The target is a DUF4160 domain-containing protein from Alphaproteobacteria.

Target sequence: MPTVHRVGRFRFMIYANDHDPAHVHVFCDGREIIINLGETEATIRDIDPGVKRADVREAFRIAVEQREALLSAWRKIDAQRS

Starting antibody Fv, with the heavy chain (HC) and light chain (LC) each numbered sequentially: VH: QVQLVQSGAEVKKPGASVKVSCKAFGYDIDTQPIHWVRQAPGQGLEWVGWILLLLDQTNYAQKFQGRVTMTRDTSISTAYMELSRLRSDDTAVYYCARIKLRPTDRDIWGQGTMVTVSS VL: DIQMTQSPSSVSASVGDRVTIACRASESVGSGLNWYQQRPGKAPQLLIYAASTLDSGVPSRFSGSGSGTDFTLTINSLQPEDFATYYCQQTFSTTFTFGGGTKLEIK

The predicted pose of the binder on its target:
């Protein structure tokens, strides 16, 4: 559902129906990168075909930099699931 | 068309290391995670780990932590899996694969590489 | 690592039978589950991803159901080519563990 973070062309989204492990959907130019946030470090989970290499690198860099903020948003949304 | 081609069979002694290669054709191996899966004779499938070549990002099954290293050479579209301190129970066919998670993914498996560890 | 338990470990059945294979995860994997078919000497072939979505080209007699911890692969009206070993694999976590396999044999 909502964009929880926006940096330039990237929209970082957390869906209400997602579950553990904590992850974020990063949307850019109609394509998606899925990043696991992890307890200590972020890792790539999946990348749509055709995502530019530079966009993968930049999305991941932002996710690493913003990991704790994104995890906080994840936990808030996760706590709202009944 | 799109395929993953692996290096040939290996025979090793206990204590040695083996390095298996996985080369992609018609497929951008750099931006998709590549998994390694093994299967001992007469046994089930066992997930070893994955590598994302672009970022040199790896994740290994706990059983293999400290013995497996996954690397790449992006200039030749190739992923590698190296397993060290080999034991006889490491005898298996080793596959590289792209595993499908979503409709936009493709499920692609290499032909497998037999690694035999015997004295 | 999430443990995946398949049952039964083997099953004998006849052409035309309906067979169900169960897979249980040690913790919730949501819908992150693949089913594979493997014939002797061959690499595994994907049947179902995301618990219930049939991969392109897979016959409609195969179906998957379940979410969370309990999953089922069903084969309606078995054909001779279906005698193989079947594996579930969770694709939810950061490690991608397989079940122990179920060998489907002709009666």

Nothing here is measured at the bench: every structure and every outcome is a computed prediction.

## HC Leu55 to Ile

By the model's reckoning, the HC Leu55 to Ile mutant is a weaker binder than the running best, which for now is the starting design. This CDR-H2 leucine lies against target Ile44 and Phe60, whereas the isoleucine mutant cannot be placed reliably on the target. The side chains are isomers, so the hydrophobic patch probably cares about where the branch falls. Leucine stays.

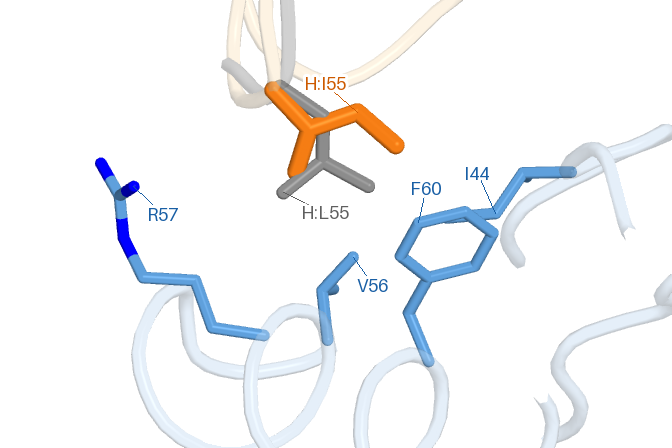
HC Leu55 to Ile, with the old side chain in gray, the new one in orange, and target Ile44, Val56, Arg57 and Phe60 in blue. The close-ups each come from a single predicted structure, whose polar contacts are dashed; the description keeps to bonds found in a majority of the models.

## LC Thr91 to Tyr

Following the swap of LC Thr91 to Tyr, the complex is predicted to be less stable. The threonine, in CDR-L3, hydrogen-bonds to target Arg45 through its backbone. Tyrosine has the same backbone to offer, yet the mutant's binding mode is uncertain. Perhaps the ring disturbs the loop that presents that backbone. We keep threonine.

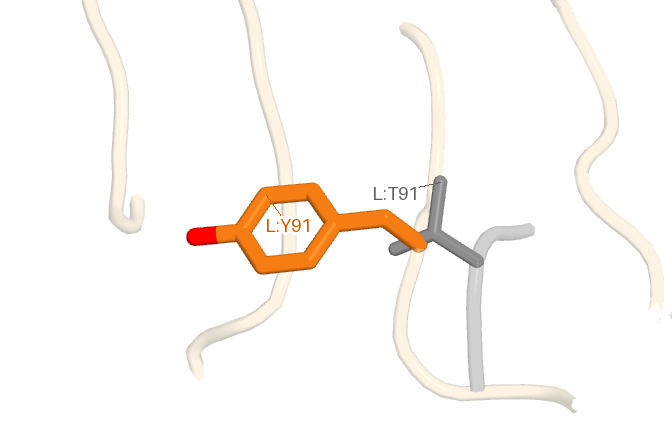
LC Thr91 to Tyr, with no target residue near enough to draw.

## HC Asp30 to Glu, HC Gln32 to Asn, LC Thr91 to Trp

Swapping HC Asp30 to Glu, HC Gln32 to Asn and LC Thr91 to Trp renders the antibody a far less potent binder in the prediction. In CDR-H1, Asp30 forms a salt bridge with target Arg53 and Gln32 hydrogen-bonds to the backbone of target Ile47, while LC Thr91 holds target Arg45. The mutant yields no trustworthy pose and is dropped. Altered reach in the polar side chains or the bulk of tryptophan could be responsible, but we cannot separate them.

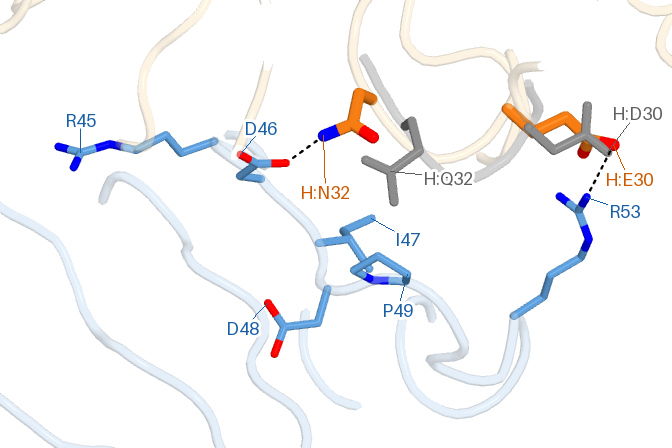
HC Gln32 to Asn and HC Asp30 to Glu, with target Arg45 through Pro49 and Arg53.

## HC Leu52 to Ile, Leu54 to Trp, Thr104 to His

The mutant combining HC Leu52 to Ile, Leu54 to Trp and Thr104 to His is expected to bind far less avidly than the running best. Beforehand, HC Leu52 rests on target Ile44 and Ile47, HC Leu54 sits on the target helix at Arg53, Val56 and Arg57, and HC Thr104 hydrogen-bonds to target Asp48. Afterward, the model settles on no convincing complex. Crowding at the helix is plausible, though no single swap can be blamed, and none is kept.

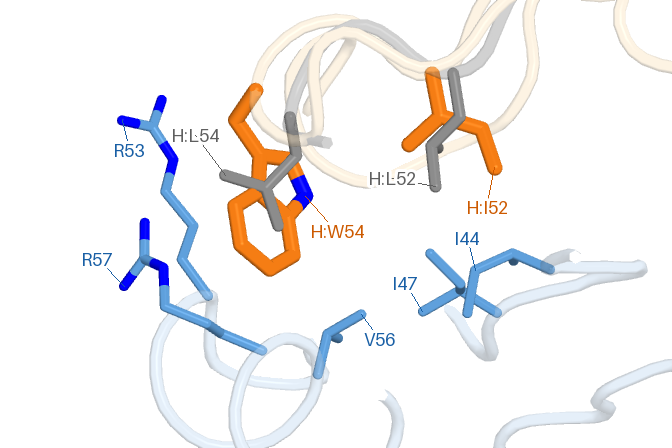
HC Leu54 to Trp and HC Leu52 to Ile, with target Ile44, Ile47, Arg53, Val56 and Arg57.

## HC Thr104 to Phe

With HC Thr104 to Phe, predicted binding holds about level. This CDR-H3 position gives up its hydrogen bond to target Asp48 and instead lays a ring against target Arg31, Asp48 and Pro49. Nearby, HC Arg102 adds packing with target Glu32. It looks like an even trade of polar contact for surface contact, and the running best is unchanged.

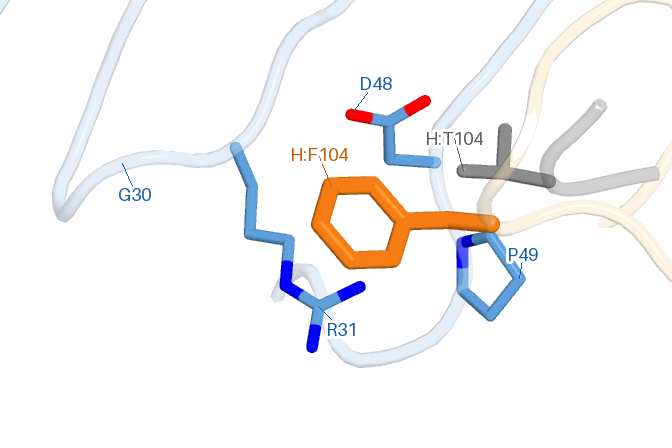
HC Thr104 to Phe, beside target Gly30, Arg31, Asp48 and Pro49.

## HC Thr31 to Phe

So here's the deal with HC Thr31 to Phe: it is predicted to bind much worse. The CDR-H1 threonine only grazes target Ile47 and Arg53, which might suggest a gap to fill. With phenylalanine, however, there is no dependable docking, so the space is probably too tight for a ring. Threonine stays.

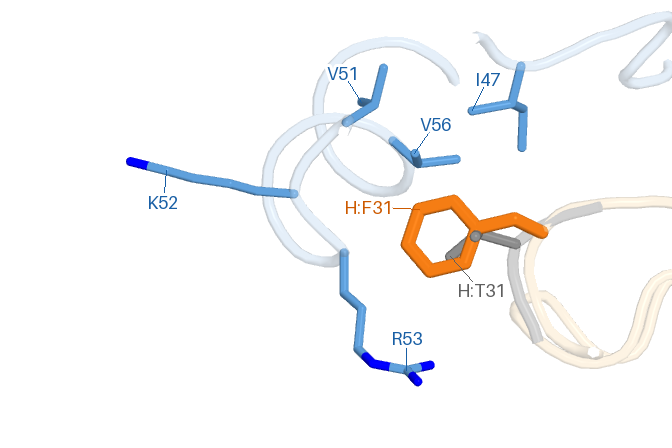
HC Thr31 to Phe, among target Ile47, Val51, Lys52, Arg53 and Val56.

## HC Asp105 to Asn

The model rates HC Asp105 to Asn a far stronger binder than the running best. The CDR-H3 aspartate sits close to target Asp46, negative charge against negative charge. Asparagine is nearly the same shape, but its neutral amide can donate a hydrogen bond, and it makes one to that same target aspartate. Turning a repulsion into an attraction is the likely source of the gain. This mutant becomes the running best.

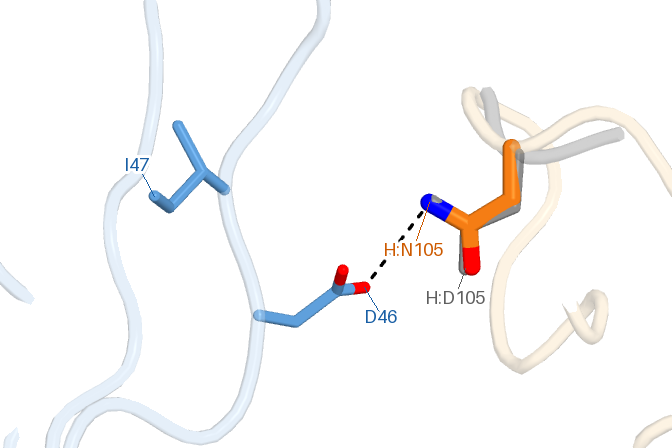
HC Asp105 to Asn, with target Asp46 and Ile47.

## HC Pro33 to His, HC Thr104 to Arg, LC Thr94 to Glu

After swapping HC Pro33 to His, HC Thr104 to Arg and LC Thr94 to Glu, the modelled complex is more stable. In CDR-H1, the proline hardly reaches target Arg45 and Asp46, whereas histidine packs against target Ile44 and Arg45 and hydrogen-bonds to the Ile44 backbone. At HC 104, threonine's hydrogen bond and packing with target Asp48 give way to a salt bridge, and the long arginine also lies on target Pro49 and hydrogen-bonds to the backbone of target Gly30.

In CDR-L3, threonine only brushes target Asn36, while glutamate has the reach to hydrogen-bond with target Asn36 and Thr43. HC Asn105 also picks up a bond to the backbone of target Ile47. Each swap makes chemical sense, but the credit belongs to the set, and all three go forward in the new running best.

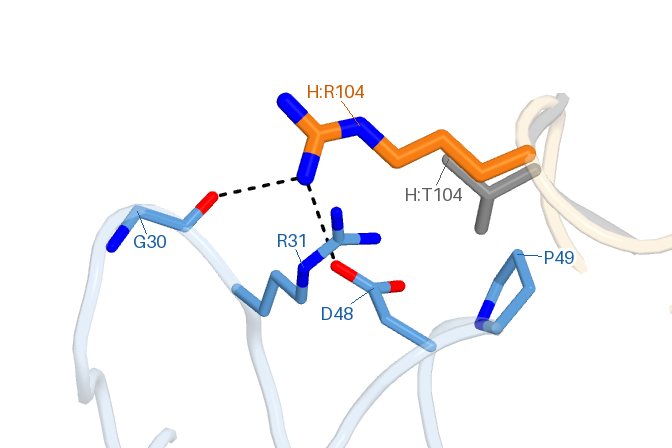
HC Thr104 to Arg, with target Gly30, Arg31, Asp48 and Pro49.

## HC Leu54 to Phe, HC Leu55 to Phe, LC Thr91 to Val

Together, HC Leu54 to Phe, HC Leu55 to Phe and LC Thr91 to Val lower the antibody's computed binding potency. HC Phe54 keeps target Arg53 and Arg57 but loses Val56, while HC Phe55 adds target Val56 and Arg57 to Ile44 and Phe60. LC Val91 preserves the backbone bond to target Arg45. Elsewhere CDR-H3 gains some packing, but HC Asp28 loses its salt bridge to target Arg53. The rings may shift how the helix seats, although the valine could also contribute. We discard the set.

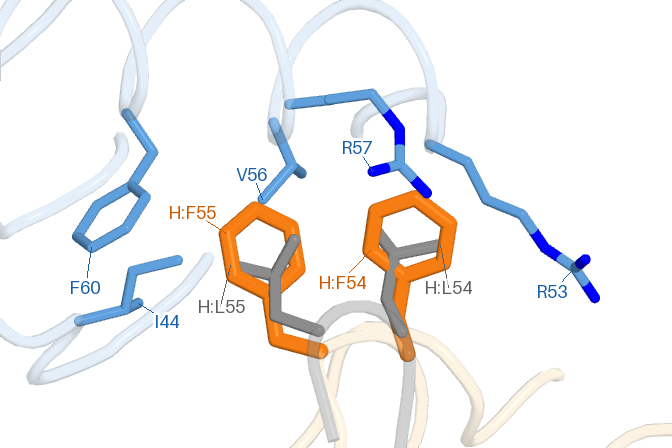
HC Leu55 to Phe and HC Leu54 to Phe, with target Ile44, Arg53, Val56, Arg57 and Phe60.

## HC Thr31 to Tyr

The HC Thr31 to Tyr mutant should, by prediction, bind far less avidly than the running best. By now the threonine nestles against target Ile47, Arg53 and Val56, and tyrosine retains only a glancing touch on Ile47. New contacts from HC Asn105 to target Asp46 and LC Glu94 to target Thr43 do not compensate. As with phenylalanine, the ring seems too large for the site, so threonine remains.

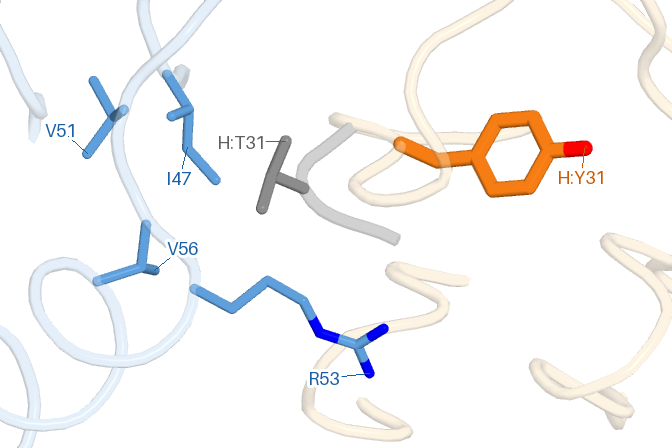
HC Thr31 to Tyr, near target Ile47, Val51, Arg53 and Val56.

## HC Leu54 to Tyr, HC Arg102 to Val, LC Glu94 to Leu

With HC Leu54 to Tyr, HC Arg102 to Val and LC Glu94 to Leu, predicted binding worsens sharply. The CDR-H3 arginine forms salt bridges with target Glu32, Asp46 and Asp48 and leans on Ile34; valine, short and uncharged, scarcely meets target Ile34 and Asp46. LC Leu94 touches target Thr43 but cannot make glutamate's hydrogen bonds. HC Tyr54 gains a hydrogen bond to target Arg57 and loses Val56. Taking the positive charge away from an acidic cluster is the obvious suspect, but it is not tested alone. None of the swaps is kept.

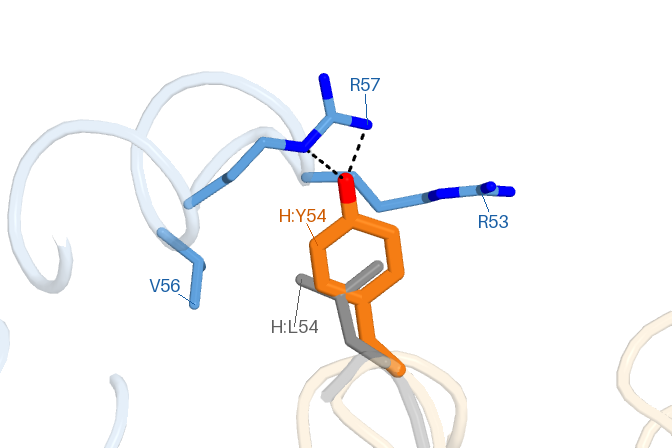
HC Leu54 to Tyr, with target Arg53, Val56 and Arg57.

## LC Gly32 to Glu

The story with LC Gly32 to Glu is that modelled binding stays about the same. The CDR-L1 glycine has no lasting contact with the target. Glutamate forms a salt bridge with target Arg45, which HC Leu101 now touches too. The cost of desolvating and ordering a flexible, charged side chain may cancel what the bridge earns. Glycine stays.

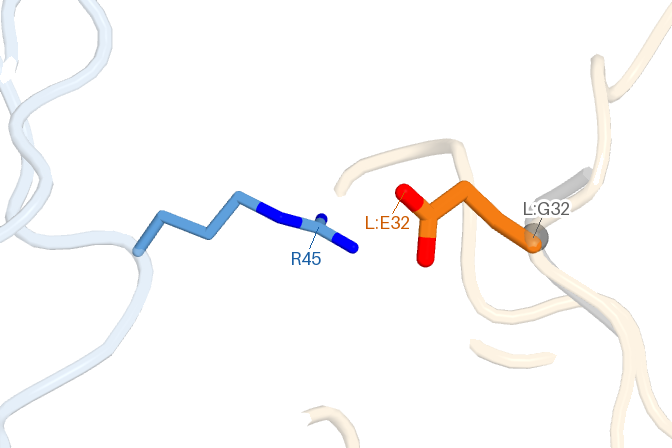
LC Gly32 to Glu, next to target Arg45.

## HC Asp28 to Glu, HC Arg98 to Thr, LC Phe92 to Ile

By the model's estimate, the mutant with HC Asp28 to Glu, HC Arg98 to Thr and LC Phe92 to Ile is about as good a binder as the running best. HC Glu28 keeps the salt bridge to target Arg53, while HC Thr98 gives up the one to target Asp46. LC Ile92 retains its backbone bond to target Arg45, but its packing moves from target Asp20 and Pro21 to His19.

Other contacts shuffle: HC Asn105 switches from target Ile47 to Asp46, HC Leu101 gains target Arg45, and HC Thr31 and Arg104 let go of target Arg53 and Gly30, respectively. Gains and losses may balance, and the HC Arg98 bridge appears dispensable in this combination. The set is not carried forward.

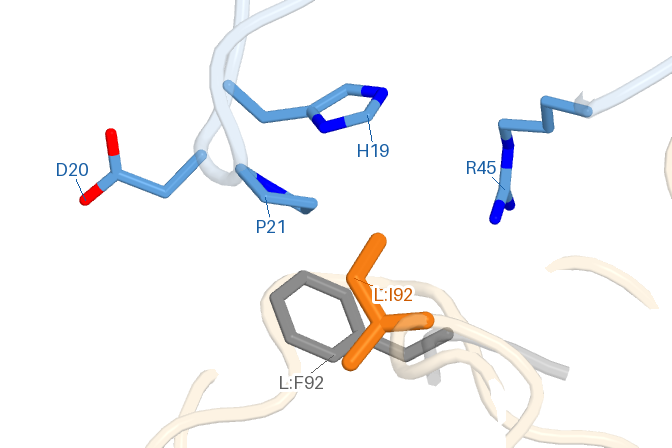
LC Phe92 to Ile, with target His19, Asp20, Pro21 and Arg45.

## LC Thr53 to Asn

LC Thr53 to Asn leaves the antibody's predicted binding potency essentially where it is. Neither residue at this CDR-L2 position makes a persistent contact with the target, so there is presumably little for a mild polar swap to change. The running best stands.

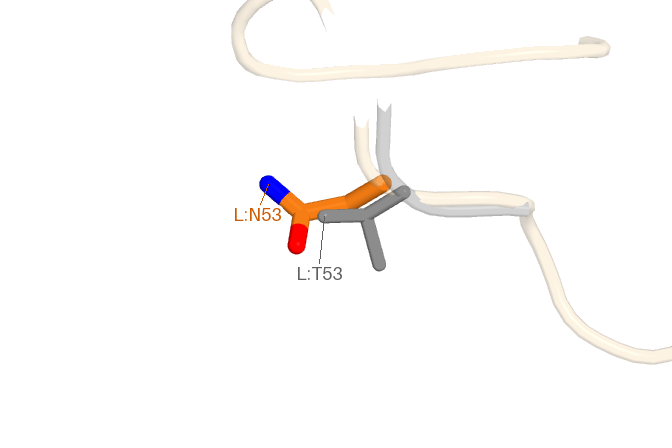
LC Thr53 to Asn, with no target residue close enough to show.

## HC His33 to Leu

The HC His33 to Leu mutant is expected to bind much as the running best does. Leucine still packs against target Arg45, joined by HC Leu101, but loses histidine's packing and backbone hydrogen bond at target Ile44. That bond therefore seems inessential, which cautions against crediting it with the earlier three-swap gain. Histidine is retained.

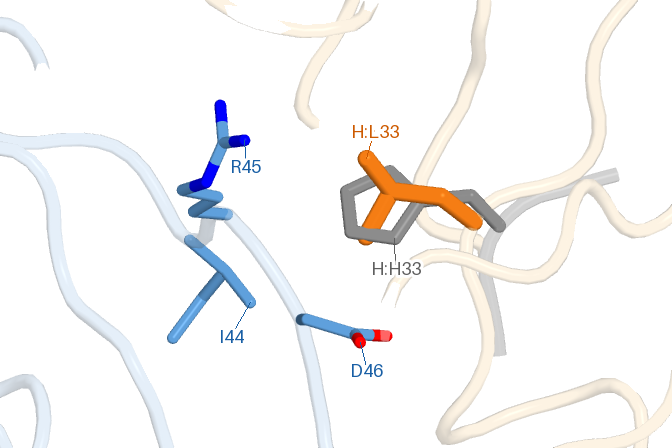
HC His33 to Leu, alongside target Ile44, Arg45 and Asp46.

## LC Gly30 to Ser

Computed binding with LC Gly30 to Ser holds roughly steady. The CDR-L1 glycine makes no consistent contact, and serine reaches target His19. So small a touch on a loop probably adds little, and the swap is not kept.

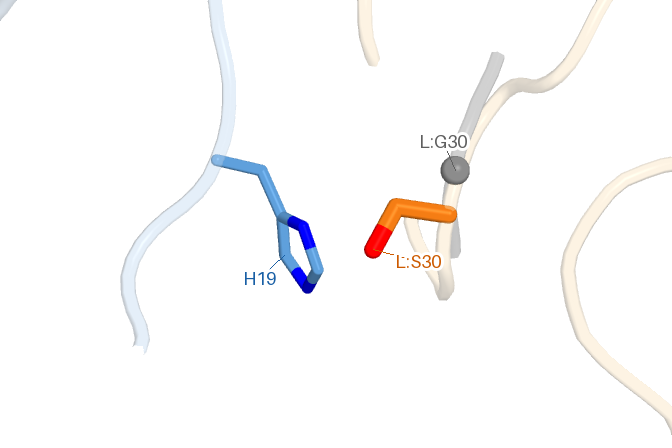
LC Gly30 to Ser, near target His19.

## The final design

The best design overall carries HC Pro33 to His, HC Thr104 to Arg, HC Asp105 to Asn and LC Thr94 to Glu. It is predicted to bind far better than the start, and its interface is modelled with confidence.

Final sequence: VH: QVQLVQSGAEVKKPGASVKVSCKAFGYDIDTQHIHWVRQAPGQGLEWVGWILLLLDQTNYAQKFQGRVTMTRDTSISTAYMELSRLRSDDTAVYYCARIKLRPRNRDIWGQGTMVTVSS VL: DIQMTQSPSSVSASVGDRVTIACRASESVGSGLNWYQQRPGKAPQLLIYAASTLDSGVPSRFSGSGSGTDFTLTINSLQPEDFATYYCQQTFSETFTFGGGTKLEIK

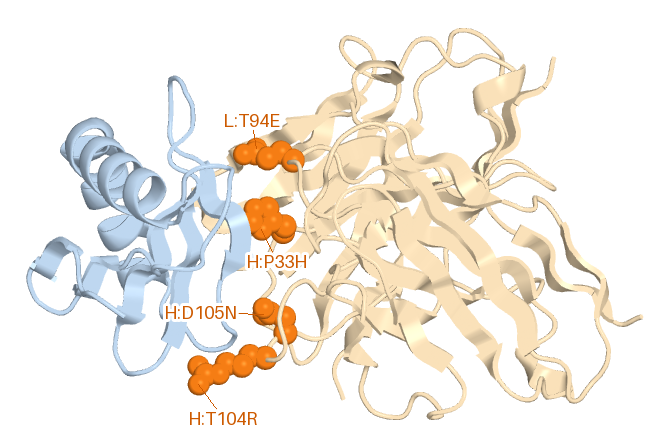
The whole final complex, with the target in pale blue, the binder in pale orange and the side chains that differ from the start as orange spheres.

## What this target wants

The predictions favor positive charges and hydrogen-bond donors in CDR-H3, facing target Glu32, Asp46 and Asp48. The clearest evidence is the neutral amide replacing an acid at HC 105. Arginines at HC 102 and 104 fit the same picture, though their support comes from combined swaps.

Around the target helix and Ile44, the model favors a small threonine at HC 31, leucines at HC 52, 54 and 55, and acids at HC 28 and 30 to pair with target Arg53. Along the target strands, HC Gln32, HC His33 and LC Glu94 supply hydrogen bonds, although leucine serves about as well at HC 33. The backbone of LC 91 and 92 holds target Arg45.

The predictions argue against aspartate at HC 105, isoleucine at HC 55, and aromatic rings at HC 31 or LC 91. Rings at HC 54 also fare poorly, though always alongside other swaps. New contacts from CDR-L1 bring no clear predicted benefit, so the model favors matching charge at the acidic cluster while preserving the compact packing against the helix.